The target is a GP-PDE domain-containing protein from Hyphomonadaceae, or possibly one domain of it.

Target sequence: MRAFLEGQAFAHRGFWGGETPENSLAAFRRARELGFGAECDVHLSSDKVPMVFHDFDLKRMCDQPASIGDCPADVLTQTRFIGSDETIPALAALLDETDDLPVLIELKTDESENYIELGRKVADLVRQYTAPLALMSFDYRIVRMCKSLHPGMKVGFLPDEGFSASAKDIQRVRSRSIYVAADFLAVNIGDLSAGAELSEELGLPLACWTIRNEKDLLACIDHKAAPIFENLPPDLVRNALST

Starting minibinder: SEQVKKEGKEVLEQFKALAKEANAKKTPEDKEKVIKKYLKKYPGLALVLNGYNYKQLFKLLKYYNNDPTPELAQQFVQGYIDIMGAKSKRKKEQ

Folding the sequences together gives this model.
Amino acid sequence: MRAFLEGQAFAHRGFWGGETPENSLAAFRRARELGFGAECDVHLSSDKVPMVFHDFDLKRMCDQPASIGDCPADVLTQTRFIGSDETIPALAALLDETDDLPVLIELKTDESENYIELGRKVADLVRQYTAPLALMSFDYRIVRMCKSLHPGMKVGFLPDEGFSASAKDIQRVRSRSIYVAADFLAVNIGDLSAGAELSEELGLPLACWTIRNEKDLLACIDHKAAPIFENLPPDLVRNALST
Amino acid sequence: SEQVKKEGKEVLEQFKALAKEANAKKTPEDKEKVIKKYLKKYPGLALVLNGYNYKQLFKLLKYYNNDPTPELAQQFVQGYIDIMGAKSKRKKEQ
Repeated sequence: MRAFLEGQAFAHRGFWGGETPENSLAAFRRARELGFGAECDVHLSSDKVPMVFHDFDLKRMCDQPASIGDCPADVLTQTRFIGSDETIPALAALLDETDDLPVLIELKTDESENYIELGRKVADLVRQYTAPLALMSFDYRIVRMCKSLHPGMKVGFLPDEGFSASAKDIQRVRSRSIYVAADFLAVNIGDLSAGAELSEELGLPLACWTIRNEKDLLACIDHKAAPIFENLPPDLVRNALST
Repeated sequence: SEQVKKEGKEVLEQFKALAKEANAKKTPEDKEKVIKKYLKKYPGLALVLNGYNYKQLFKLLKYYNNDPTPELAQQFVQGYIDIMGAKSKRKKEQ
């Protein structure tokens, strides 16, 4: 797991910008071309196909009121991002195109989604690939389950943003990290110091999100955390990783 | 289901017994022997602990301290239920 994160930076939702939408195949191709890993977000379609998309509805990115879980995959793959010819990709399409770069796959859960089925469908899909992949989630239940279903899969735990504000929440994060047998932690930039302490205590590699400026990038490097970044020049990120 | 929940509670008791016996051992090698014995004897426990390596298992067993918190106990039972649910859905689709 340390080799997967050490010396690596991950383009948050791919290397998007300008006319290239977040979580698009074009954004992931760009991340690969630039020599970075990528992070992506995954939901299930109504017909239980893993789809790459951040929000639970299509309003912000596609100007449509539908929930992603209510749409079949063949509708989603024809749905364009605002201002682009790119459409919402299936996870399989992403994995077919990025077999040589590290990908962090965030499993998106809420009360309206079946976390068991999401975790199972994604784990079953990714086991068909030999690419450098890891799953991660804020939902510790899905992390544990995916590791049980696919023991060779690398899995990460995403503590809730702001967990470092209380000793109770830090203890809950510690307990869940030990319970899920996480292979790494991925913490919010505001929790970086507490996350680094847990990383050292538990012997877990660390990633940090979302890095949007040089100050935060250097803080990641100082704490030996892999940056999950956006809106940064590629050379800035590369130079920081070389220190 | 109520049957899977009952099985999860049995697995929790098996894990508690494992933790008590393994934590009493002095060396990693003796802890591993205890773990192997329990995983061979109890398929449900082996299922829940699938994917842990020994370093992770030692950490989990130490954290339990022979007397798990209610939260950790609930997580363990729920973990069994979740894994059995996932396996059931996979079998149904095949």

Every structure and effect described here is a prediction, and none comes from measurement.

## Variant 1: Q75Y

The binder's Q75, in helix 5, rests against target Y140 and Y179, and its backbone hydrogen-bonds to Y179. With tyrosine here, the calculation comes out about even. The ring keeps those contacts, reaches target S175 and hydrogen-bonds to R176, all without clear benefit. The starting design remains the parent, the best design so far.

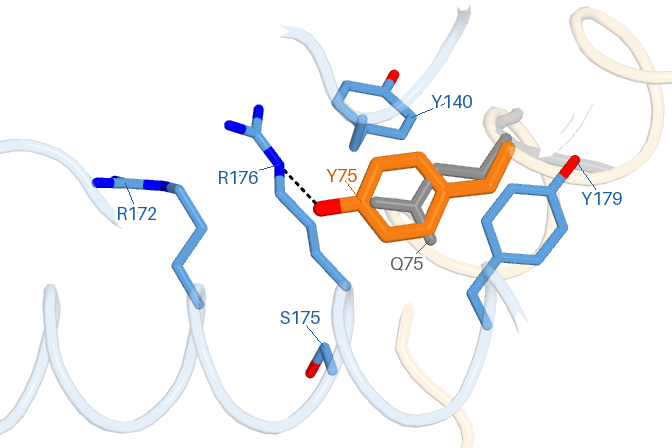
Q75Y beside target Y140, R172, S175, R176 and Y179, with the old side chain gray, the new one orange and target residues blue. Each close-up shows one of several predicted models, with close polar atoms joined by dashes; the discussion ignores those that don't recur across predictions.

## Variant 2: G85I

Farther along binder helix 5, G85 only grazes target I116. Isoleucine outperforms it in silico. The new side chain settles against I116, probably adding hydrophobic contact while also suiting a helix better than flexible glycine. G85I joins the parent.

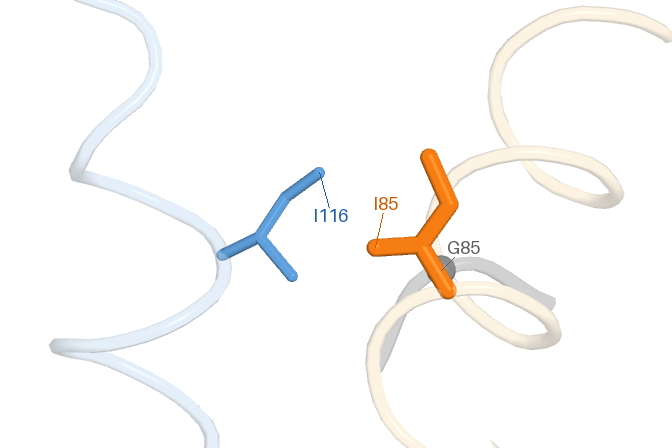
G85I beside target I116.

## Variant 3: V48L

V48, in binder helix 3, makes marginal contact with target R144. Changing it to leucine is predicted to be neutral. Leucine engages R144 no more closely, which may explain why. Valine stays.

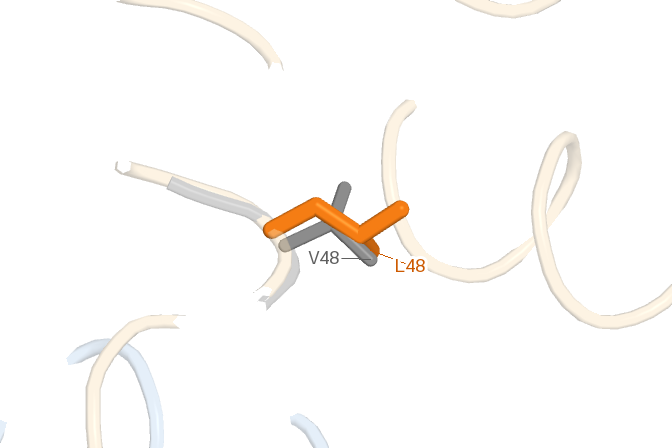
V48L, with no target residue near enough to draw.

## Variant 4: E71L

The binder's E71, in helix 5, sits just within reach of target R176. Leucine is disfavored by the calculation. It brushes target R172 instead, and a negative charge plausibly suits these two arginines better than a hydrocarbon does.

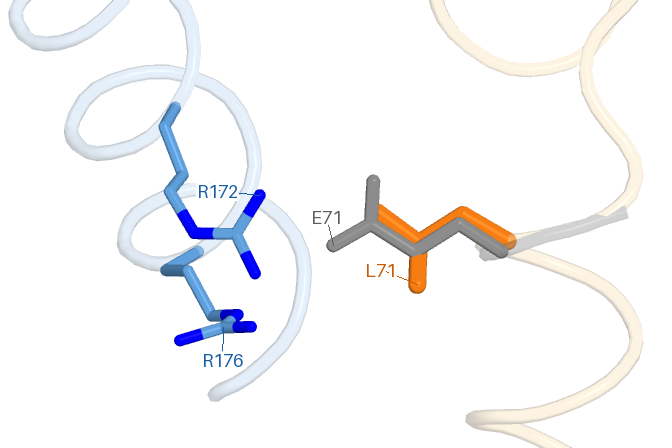
E71L near target R172 and R176.

## Variant 5: A86G

A86, in binder helix 5, tucks against target R120 and L149. Trimming it to glycine is expected to hurt. Only faint contact with target I116, R120 and L149 remains, and losing the methyl group likely costs both close fit and helix stability.

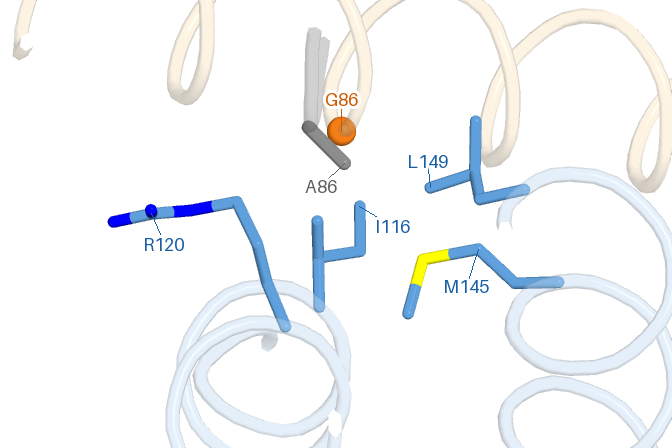
A86G among target I116, R120, M145 and L149.

## Variant 6: I83Y

On the same binder helix, I83 leans on target S148. The tyrosine variant underperforms in silico. Its ring also reaches target L149, but the backbone of binder L47 loses its hydrogen bond to S148, suggesting that the bulk disturbs the neighboring fit.

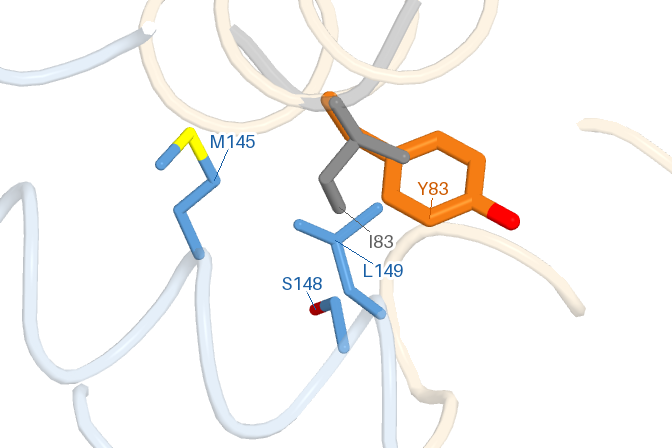
I83Y beside target M145, S148 and L149.

## Variant 7: K89R

Binder K89, also in helix 5, forms a salt bridge with target E117 and lies along R120. Arginine leaves the prediction essentially unchanged. It reproduces both contacts, so either long, positive side chain seems to serve. The parent keeps lysine.

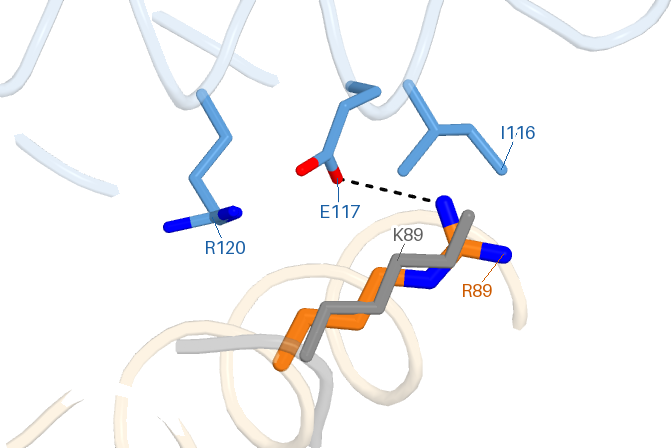
K89R near target I116, E117 and R120.

## Variant 8: K59R

In binder helix 4, K59 hydrogen-bonds to the backbone of target L202. The calculation favors arginine here. It keeps that bond and nestles against target I178 and L202, a likely source of the gain. Elsewhere, binder F76 meets target Y179, binder L60 leaves I178, and binder Y63 moves its hydrogen bond from target Q171 to S175. K59R is carried forward.

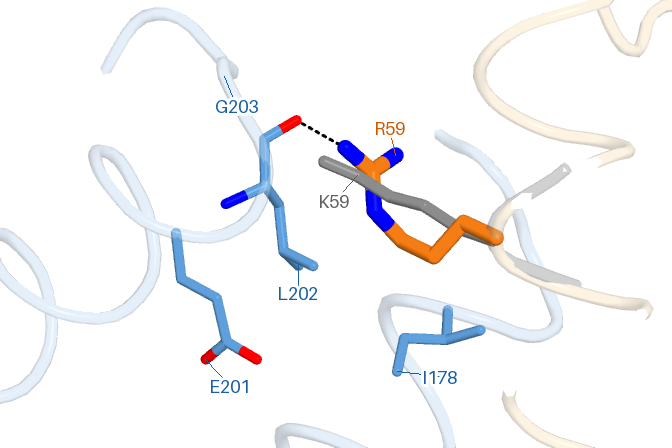
K59R beside target I178, E201, L202 and G203.

## Variant 9: Y63F

Y63, in binder helix 4, lies against target S175 and I178 and hydrogen-bonds to S175. Phenylalanine, which lacks the hydroxyl, performs about equally in silico. The bond disappears while both ring contacts persist, suggesting that the ring matters more. Tyrosine is retained.

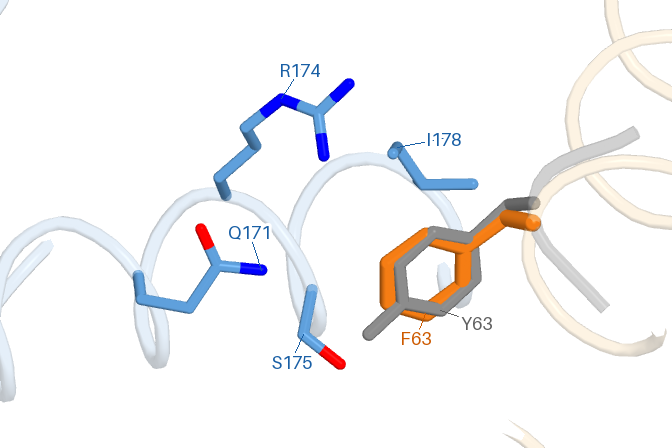
Y63F alongside target Q171, R174, S175 and I178.

## Variant 10: L72S

The binder's L72, in helix 5, only skims target Y179. The change to serine is disfavored by the calculation. Serine makes no consistent target contact, binder F76 leaves Y179, and binder Q56 loses its hydrogen bond to the backbone of target A181. Leucine may help hold these interface residues in position.

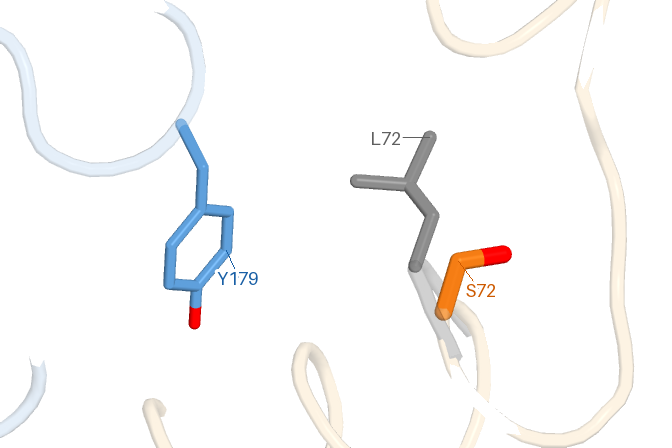
L72S near target Y179.

## Variant 11: D82F

D82, in binder helix 5, hydrogen-bonds to target Y115 and fits against Y115 and I116. Phenylalanine is expected to hurt. It still touches both and reaches target R141, but cannot make the hydrogen bond, and binder Y52 loses its own to target R144. The added hydrophobic surface apparently cannot repay these polar losses.

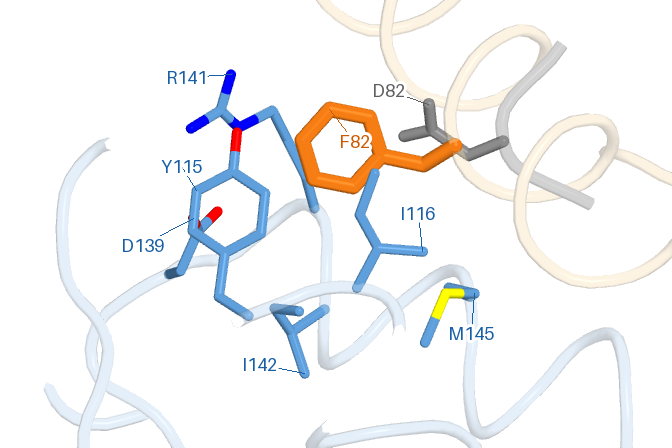
D82F among target Y115, I116, R141 and M145.

## Variant 12: F76S

F76, in binder helix 5, presses against target Y179. With serine in its place, the variant underperforms the parent in silico. Contact with Y179 becomes slight, and gains elsewhere, including a hydrogen bond from binder Q75 to target Y140, do not compensate. A small polar residue may leave the binder's helices poorly supported.

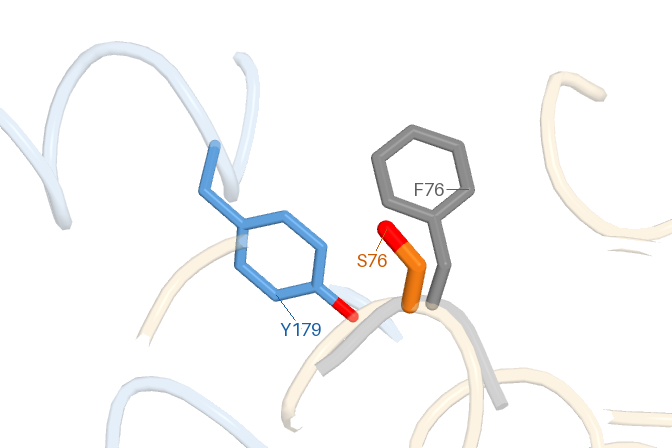
F76S beside target Y179.

## Variant 13: F76I

The same binder F76, still against target Y179 in the parent, now becomes isoleucine. This change is expected to help, and it joins the parent.

Like serine, isoleucine hardly reaches Y179, so that contact cannot explain their difference. More plausibly, the position needs hydrophobic bulk, and isoleucine's shape lets the interface settle differently. Binder L60 regains target I178, and the backbones of binder V48 and N50 replace that of L47 in hydrogen-bonding to target S148, although binder R59 loses its hydrogen bond to target L202.

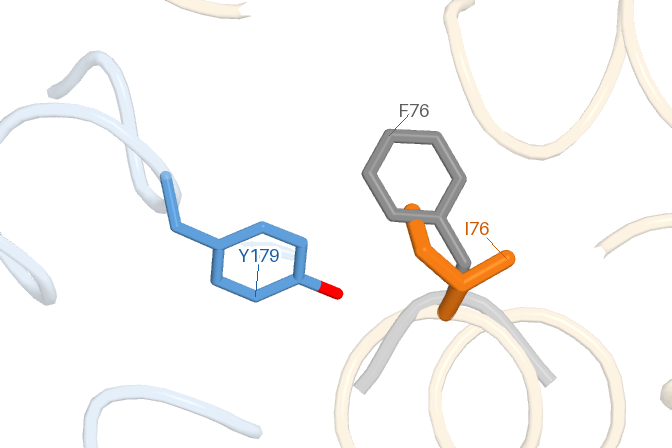
F76I beside target Y179.

## Variant 14: R90V

Binder R90, in helix 5, forms a salt bridge with target D124 and a hydrogen bond with H150, but sits near the target's positive R120. Valine is roughly neutral in the calculation. It gives up both bonds and rests against R120, so relief from repulsion may offset the loss. The parent keeps arginine.

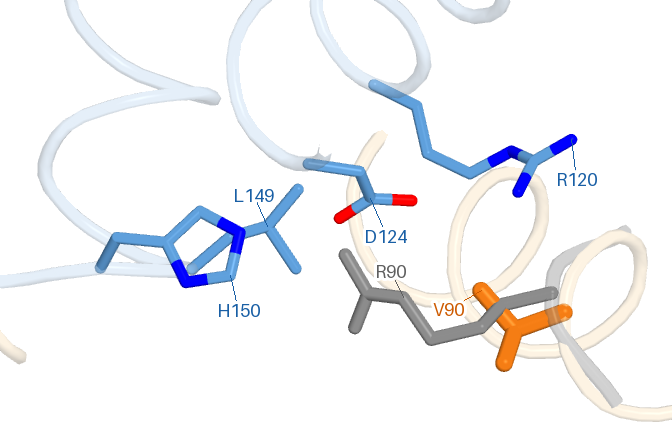
R90V near target R120, D124, L149 and H150.

## Variant 15: Y52K

Y52, in the binder loop between helices 3 and 4, fits against target R144, Y179 and A181, hydrogen-bonding to R144 and the Y179 backbone. Lysine is strongly disfavored by the calculation. Of those contacts only A181 survives, and the backbone of binder N50 loses its hydrogen bonds to target R144 and S148. Removing the ring and placing a positive charge near R144 probably unsettles the loop.

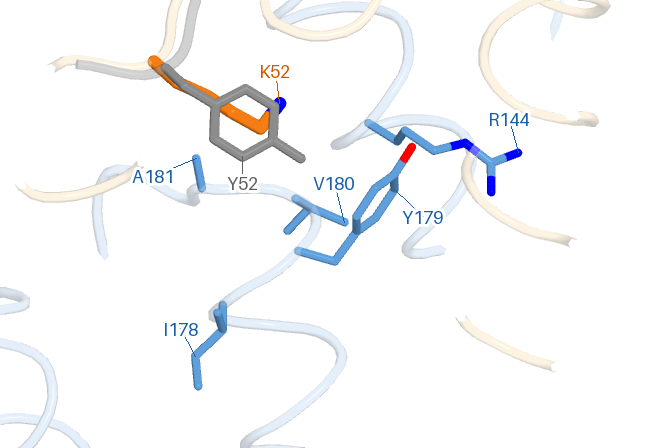
Y52K among target R144, I178, Y179, V180 and A181.

## The final design

The best design is variant 13, which carries K59R, F76I and G85I. It far outperforms the starting design in silico, and its interface is predicted with confidence.

Final sequence: SEQVKKEGKEVLEQFKALAKEANAKKTPEDKEKVIKKYLKKYPGLALVLNGYNYKQLFRLLKYYNNDPTPELAQQIVQGYIDIMIAKSKRKKEQ

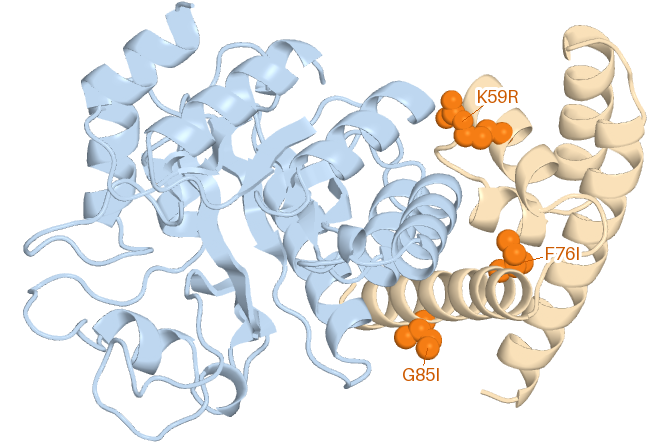
The final complex, with the target pale blue, the binder pale orange and the side chains changed by K59R, F76I and G85I as orange spheres.

## What this target wants

The predictions favor a binder that keeps tyrosine at position 52, combining ring contact with hydrogen bonds around target R144 and Y179, and aspartate at 82, bonded to target Y115. They prefer arginine at binder position 59, against target I178 and L202, and glutamate at 71, which forms a salt bridge with target R176 in the final model.

Along binder helix 5, they favor hydrophobic side chains of fitting size: I85 against target I116, isoleucine over tyrosine at 83, and L72 and I76, probably as structural support. Binder positions 48, 63, 75, 89 and 90 each tolerate the one alternative tried.

The changes predicted to hurt are glycine at 85 or 86, serine at 72 or 76, leucine at 71, large rings at 82 or 83 and, above all, lysine in place of the binder's Y52.